Designing a minibinder against a Paenibacillus acyl carrier protein

The surface that the binder covered on its target, an acyl carrier protein from Paenibacillus, consisted of a helix bearing exposed leucines and valines, bordered by acidic residues. The 79-residue minibinder met it with helices 1 and 3. All structures and binding effects described here were computed, and would need to be confirmed by experiment.

Target sequence: MMNNGEVYAIIIEAAEAYNSEGDIDAPIDYSQGKETPLYGKDGVLDSLALVNFVVLLEQQLEDHFDVNIQIVSDKAMSQKTSPFLTIGTLSDFVESLIRDNVCSR

Starting design: RDRRARERRREFRAMFRALLKKFRRRLRRARGRRSDDEARELIRSFLRRAKRTARSDVDATDDDLERLAEAFLAAFEAR

Predicted structure:
Amino acid sequence: MMNNGEVYAIIIEAAEAYNSEGDIDAPIDYSQGKETPLYGKDGVLDSLALVNFVVLLEQQLEDHFDVNIQIVSDKAMSQKTSPFLTIGTLSDFVESLIRDNVCSR
Amino acid sequence: RDRRARERRREFRAMFRALLKKFRRRLRRARGRRSDDEARELIRSFLRRAKRTARSDVDATDDDLERLAEAFLAAFEAR
Repeated sequence: MMNNGEVYAIIIEAAEAYNSEGDIDAPIDYSQGKETPLYGKDGVLDSLALVNFVVLLEQQLEDHFDVNIQIVSDKAMSQKTSPFLTIGTLSDFVESLIRDNVCSR
Repeated sequence: RDRRARERRREFRAMFRALLKKFRRRLRRARGRRSDDEARELIRSFLRRAKRTARSDVDATDDDLERLAEAFLAAFEAR
């Protein structure tokens, strides 16, 4: 069972890992918490950097939850509101993916 | 057991992220030229190459590669 805030904490860990890697334009400044913009008008990630970050996050989620979560998918692209706008929207979307995956096992 | 599949996914993800960084550097170097259409074509070529590279290394990750490539193209086109 997933604890409250566990996904958010993993997203922060992924942001820290991303920030420590070379060859990035700008670090993700997560001081705004869930309102931190990621992708879009105010976000620091362009489309290539977003994919890079999400793939890193998928790996960390698998390490923590032992499931293969597909964050960037047709389901994510069909959302009315992009799940990649902020850390908060991403956290909510990932929580729903984990809930669906764990329950189907 | 599933340990081998998990290790292959980890290796693929690391390789894919490295390729994305190299591709992004190429796009940034080309920025002084036009155009959005050229950038999109370069990204499509890169994704095709990444899919080919990962196929040669892993049996079970073809669907993972295709998923990532399609998601990348969709995100790029949504700009």

Each mutant was built on, and compared with, the current lead, meaning the best design up to that point. The first combined R17L in helix 1 with R67Q in helix 3, and there was reason to expect weaker binding. Leucine still lay against target V55 and L56, but could not reproduce the salt bridge to E21 or the hydrogen bonds to N52. Glutamine lost hold of target E58 and Q70, and the binder shifted. The starting design was retained.

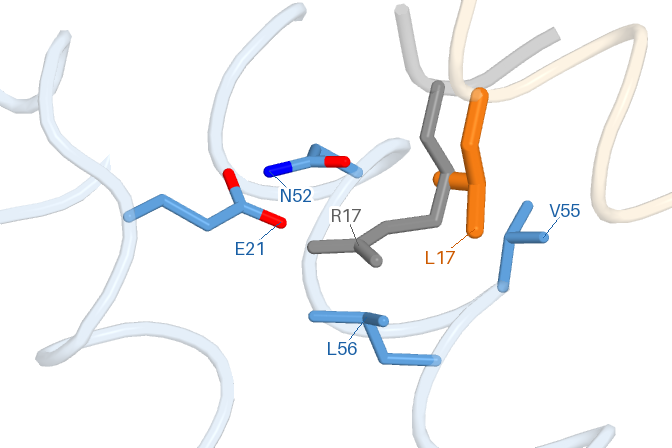
R17L beside target E21, N52, V55 and L56, with the old side chain gray, the new one orange and target residues blue. Dashes in these pictures mark polar contacts in a single prediction; the text goes by what most predictions agree on, which may be fewer bonds.

The mutant carrying R6F, R17M, F76Y and R79Q looked like a step backward in the predictions. The two helix 1 mutations preserved packing but removed salt bridges to target E62, D66 and E21. New C-terminal contacts with target Y39 and S47 apparently did not compensate for the lost charge pairing.

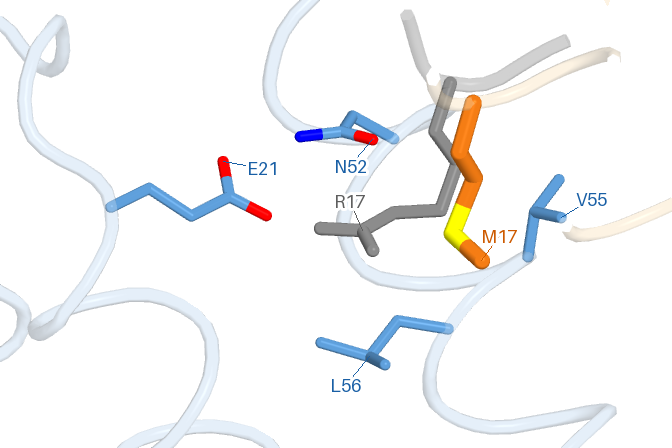
R17M with target E21, N52, V55 and L56.

The F16L, L20Q, R25H and R67Q variant probably bound worse, according to the modelling. Salt bridges to target D23 and E58 disappeared, and the polar glutamine at position 20 exchanged packing against target V51 for a hydrogen bond to the L48 backbone. Any of these losses could have contributed.

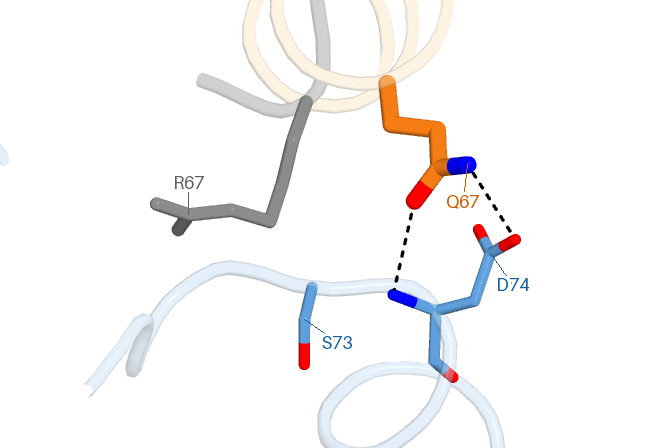
R67Q near target S73 and D74, with the old binder laid onto the new pose.

For R6K with A75I, predicted affinity was higher, and this mutant became the current lead. In helix 3, alanine had only grazed the target, whereas isoleucine reached its Y39, S47, L50 and M77. Lysine kept just one of two salt bridges, that to target D66. Better filling of a largely nonpolar patch was thus the likelier explanation, although neither mutation was tested alone.

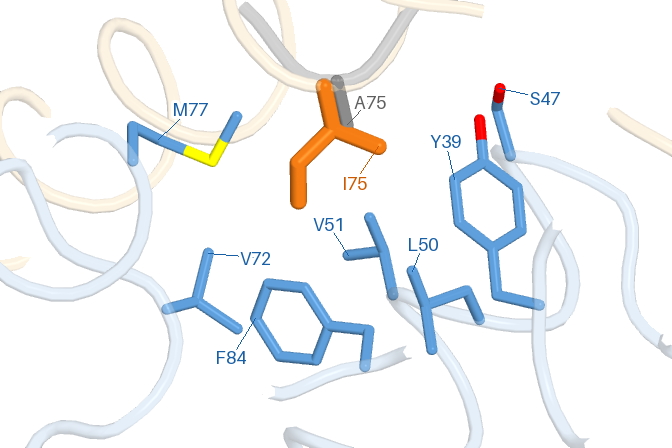
A75I among target residues including Y39, S47, L50 and M77.

F16L with F76D was expected to weaken binding. In helix 1, phenylalanine had covered target V51 and V55, while the smaller leucine merely brushed V55. Aspartate gained a hydrogen bond to target S47, but its charge may have been unwelcome on an acidic protein.

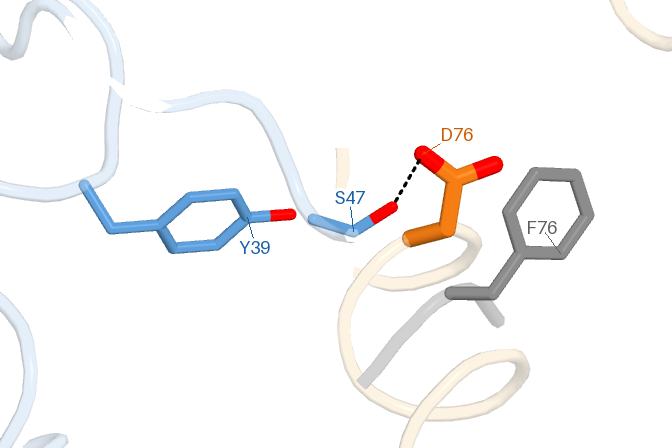
F76D with target Y39 and S47.

The D2R and K21R mutant looked like an improvement in the calculations and was carried forward. The contacts did not explain why: position 2, in the N-terminal loop, had no stable partner before or after, and both residues at position 21 paired with target E21. A more positive net charge may have helped at long range.

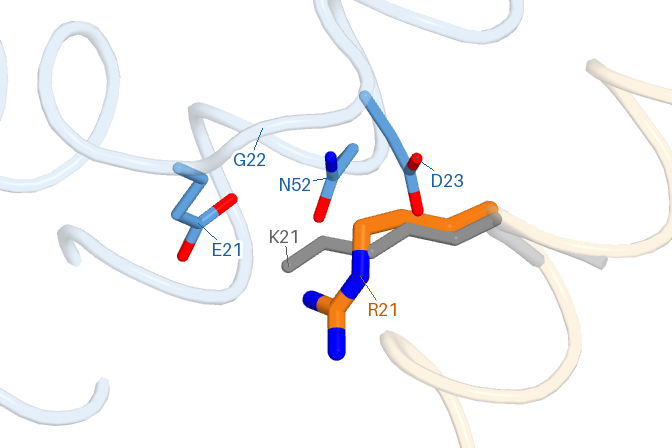
K21R with target E21, G22, D23 and N52.

The R25E and A74E variant was predicted to bind far worse. Charge reversal in helix 1 abolished the salt bridge to target D23, while the new helix 3 glutamate, though still against target M77, sat close to target D74. Both mutations plausibly worked against electrostatic complementarity.

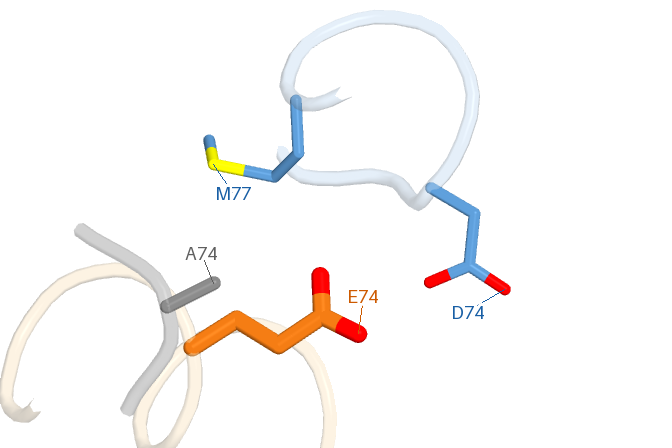
A74E with target D74 and M77.

With L19E, R24K, A71Y and F76Y, computed affinity fell below that of the current lead. Lysine preserved the salt bridges to target D25 and D46 but no longer reached A49. Binder Y71 met target M77 as binder I75 lost it, and positions 19 and 76 made little or no contact. These modest differences offered no clear cause.

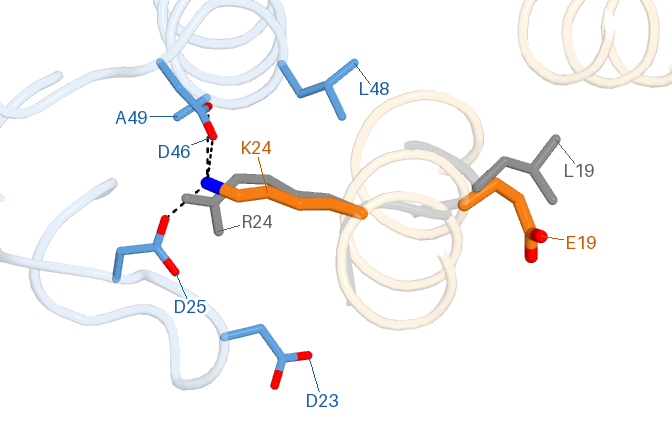
R24K and L19E, with target D25, D46, L48 and A49.

There was reason to expect much weaker binding from L27K with A74K. Binder K74 did form a salt bridge to target D74, but binder R67 lost its own to target E58. In helix 1, position 27 now placed a charge at the edge of the hydrophobic target L48. The new ion pair apparently could not offset the accompanying changes.

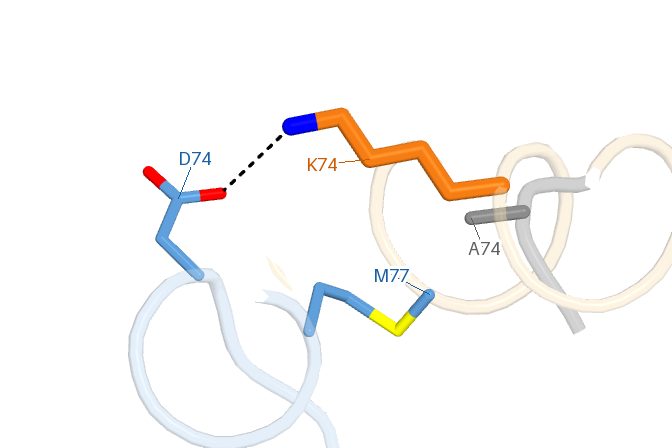
A74K with target D74 and M77.

The mutant combining R24K, R67N, F72A and R79Q emerged as a predicted setback. Asparagine, short and neutral, gave up the salt bridge to target E58 and the hydrogen bond to the V72 backbone. Alanine lost contact with target L48, and lysine with target A49. These losses seemed to outweigh gains such as the terminal glutamine's hydrogen bond to target S47.

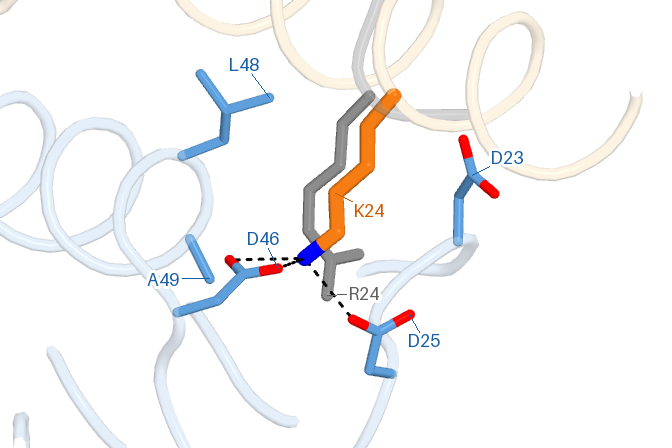
R24K with target D25, D46, L48 and A49.

The R13S and R24W variant probably bound far worse, as modelled. It could not be placed reliably on the target, so its contacts were unknown. The two helix 1 arginines had engaged separate acidic pairs on the target, E58 with E62 and D25 with D46, suggesting that two anchors had been removed at once.

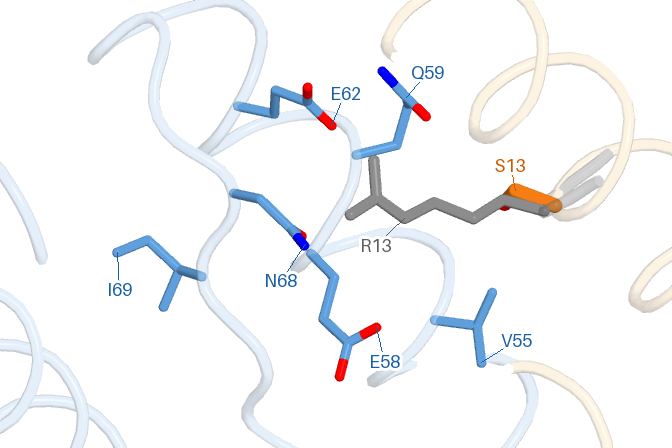
R13S with target V55, E58, Q59, E62 and N68.

For A71Y, A74L, A78L and R79Q together, predicted affinity rose, and all four entered the current lead. Where alanines in helix 3 had made limited contact or none, tyrosine now covered target V51, V55 and V72 and hydrogen-bonded to E58, while binder L74 nestled among target V51, V72, M77 and F84. Binder L78 and Q79 engaged target Y39 and S47. Broader hydrophobic packing was a plausible cause, but A71Y and R79Q had each appeared in rejected mutants, so any benefit from them did not guarantee a gain.

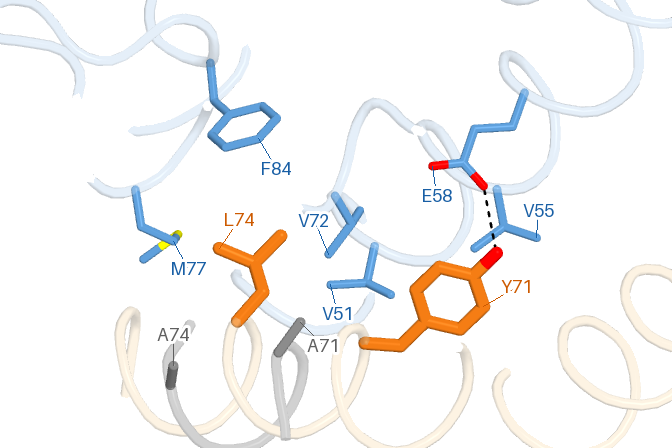
A71Y and A74L with target V51, V55, E58, V72, M77 and F84, the old binder laid onto the new pose.

R10W with R25K, both in helix 1, was expected to make binding weaker. Tryptophan stayed against target Q59 but forfeited the salt bridge to D63. Lysine, despite conserving the charge, no longer held target D23, perhaps because it lacked the reach of arginine.

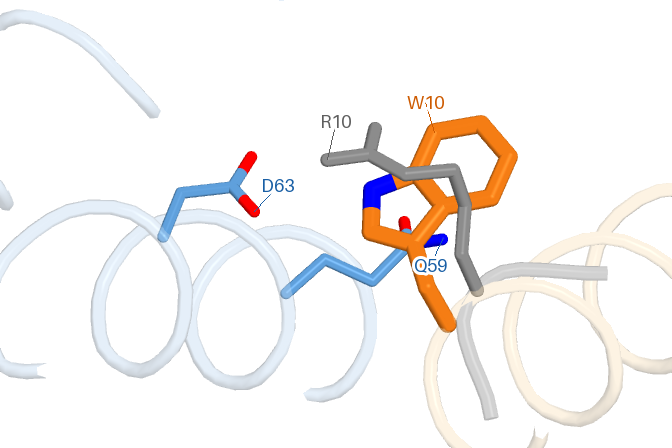
R10W with target Q59 and D63.

The R10S, F16M, R24P and L74Y mutant looked like a large step backward in the modelling. Salt bridges to target D63, D25 and D46 were lost, methionine only skimmed target V51 and V55, and proline may have distorted helix 1. Tyrosine hydrogen-bonded to target D74 but gave up the leucine's contacts with target V51 and F84.

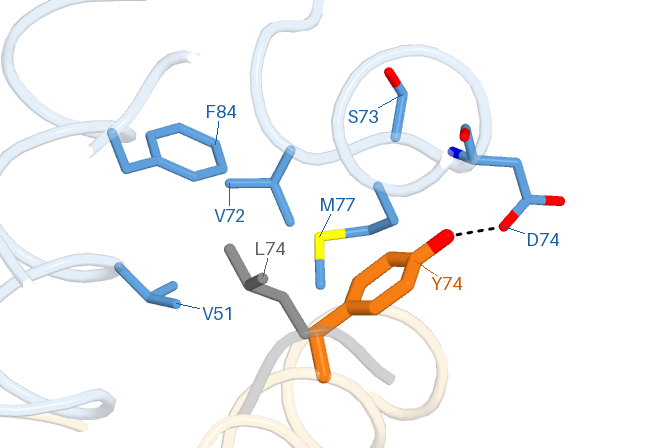
L74Y with target V51, V72, D74, M77 and F84.

The R13K, R67K, Y71F and L78M variant was computed to bind far worse. Binder K13 paired with target E58 but lost Q59, E62 and N68, and binder K67 held only target Q70, consistent with lysine supporting fewer simultaneous interactions than arginine. Phenylalanine, lacking the hydroxyl that had bonded to target E58, reached target V54 and F84, while binder L74 lost most of its packing. Methionine relinquished target Y39 and S47.

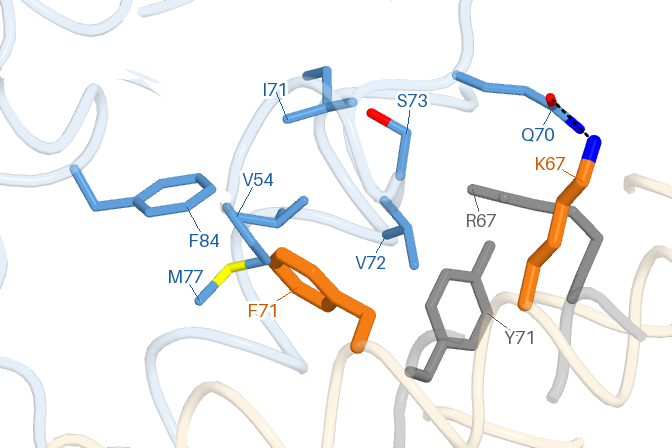
Y71F and R67K with target V54, Q70, V72 and F84.

With R10E and L78W, predicted affinity was far below that of the current lead. Tryptophan spread across target Y39, M77, S82 and F84, although binder L74 lost its contact with the last of these. Glutamate broke the salt bridge to target D63, and its negative charge may have outweighed the added packing.

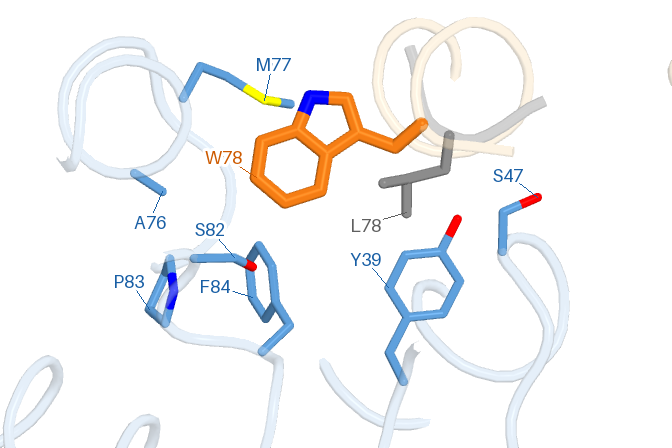
L78W with target Y39, M77, S82 and F84.

There was reason to expect that Y71M with E77K, both in helix 3, would greatly weaken binding. Of the tyrosine's contacts with three target valines and E58, methionine retained only a glancing one with V55. Lysine left target M77 and scarcely reached target D74, so the extra positive charge found no firm partner.

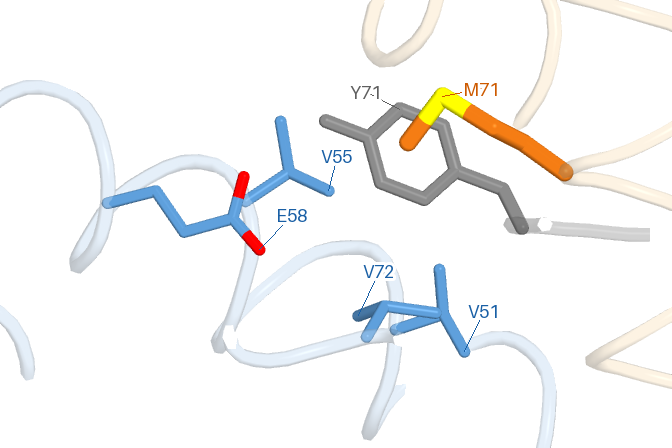
Y71M with target V51, V55, E58 and V72.

The R10N and R13T mutant appeared to be a major setback in the predictions. The shorter side chains still rested on target Q59 and V55, but the salt bridges to D63 and E62 and the hydrogen bonds to Q59 and N68 were gone. Packing alone seemed insufficient at this end of helix 1.

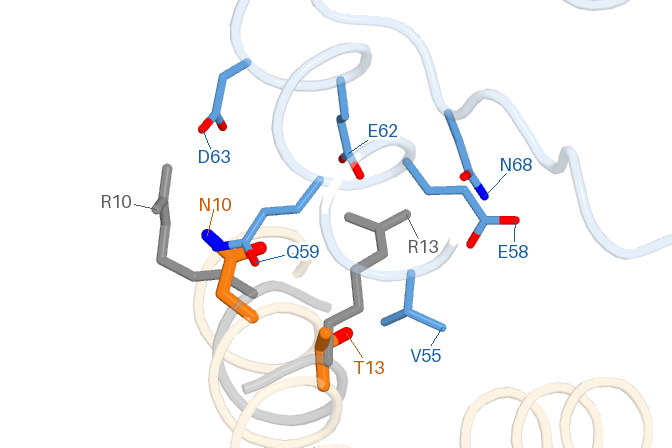
R13T and R10N with target V55, Q59, E62, D63 and N68.

The E77D and L78I variant probably bound worse, by the computed estimate. Although both mutations were conservative, aspartate lost target M77, and isoleucine lost target Y39 and S47. Three helix 1 salt bridges also disappeared. Side-chain length and branching therefore seemed to matter at the end of helix 3.

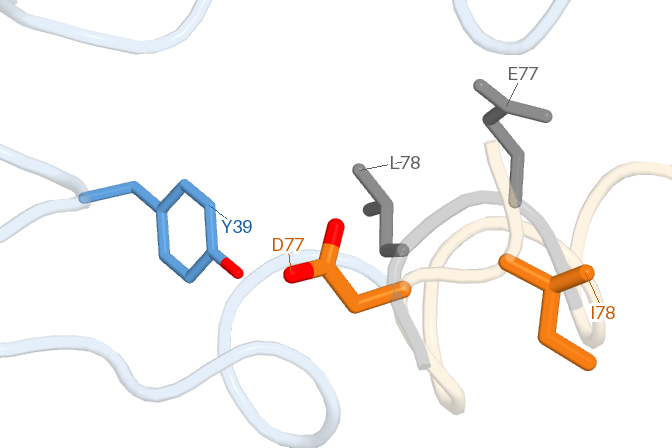
L78I and E77D with target Y39, the old binder laid onto the new pose.

The best design overall carried D2R, R6K, K21R, A71Y, A74L, A75I, A78L and R79Q. It was predicted to bind far better than the starting design, and its interface was modelled with confidence.

Final design: RRRRAKERRREFRAMFRALLRKFRRRLRRARGRRSDDEARELIRSFLRRAKRTARSDVDATDDDLERLAEYFLLIFELQ

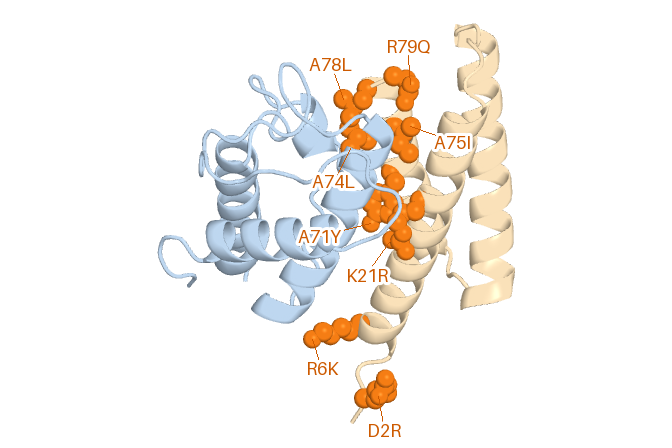
The final complex, with the target pale blue, the binder pale orange and side chains that differ from the start as orange spheres.

Taken together, the predictions favored a binder that paired with the target's acidic border while covering its hydrophobic center. Along helix 1, this meant arginines at positions 10, 13, 17, 21, 24 and 25, facing target D63, E62, E21, D25, D46 and D23, with binder F16 and L20 providing nonpolar cover for target L48, V51 and V55. On helix 3, they favored arginine at 67 and tyrosine at 71, both engaging target E58, followed by the aliphatic L74, I75 and L78 across the target patch formed by Y39, L48, V51, V72, M77 and F84.

The predictions disfavored new acidic residues near target carboxylates, shorter or neutral replacements for those arginines, and the loss of aromatic packing at binder positions 16, 71 and 72. Neither added positive charge nor added bulk was sufficient in itself. Because every mutant contained at least two mutations, these preferences remained inferences from combinations.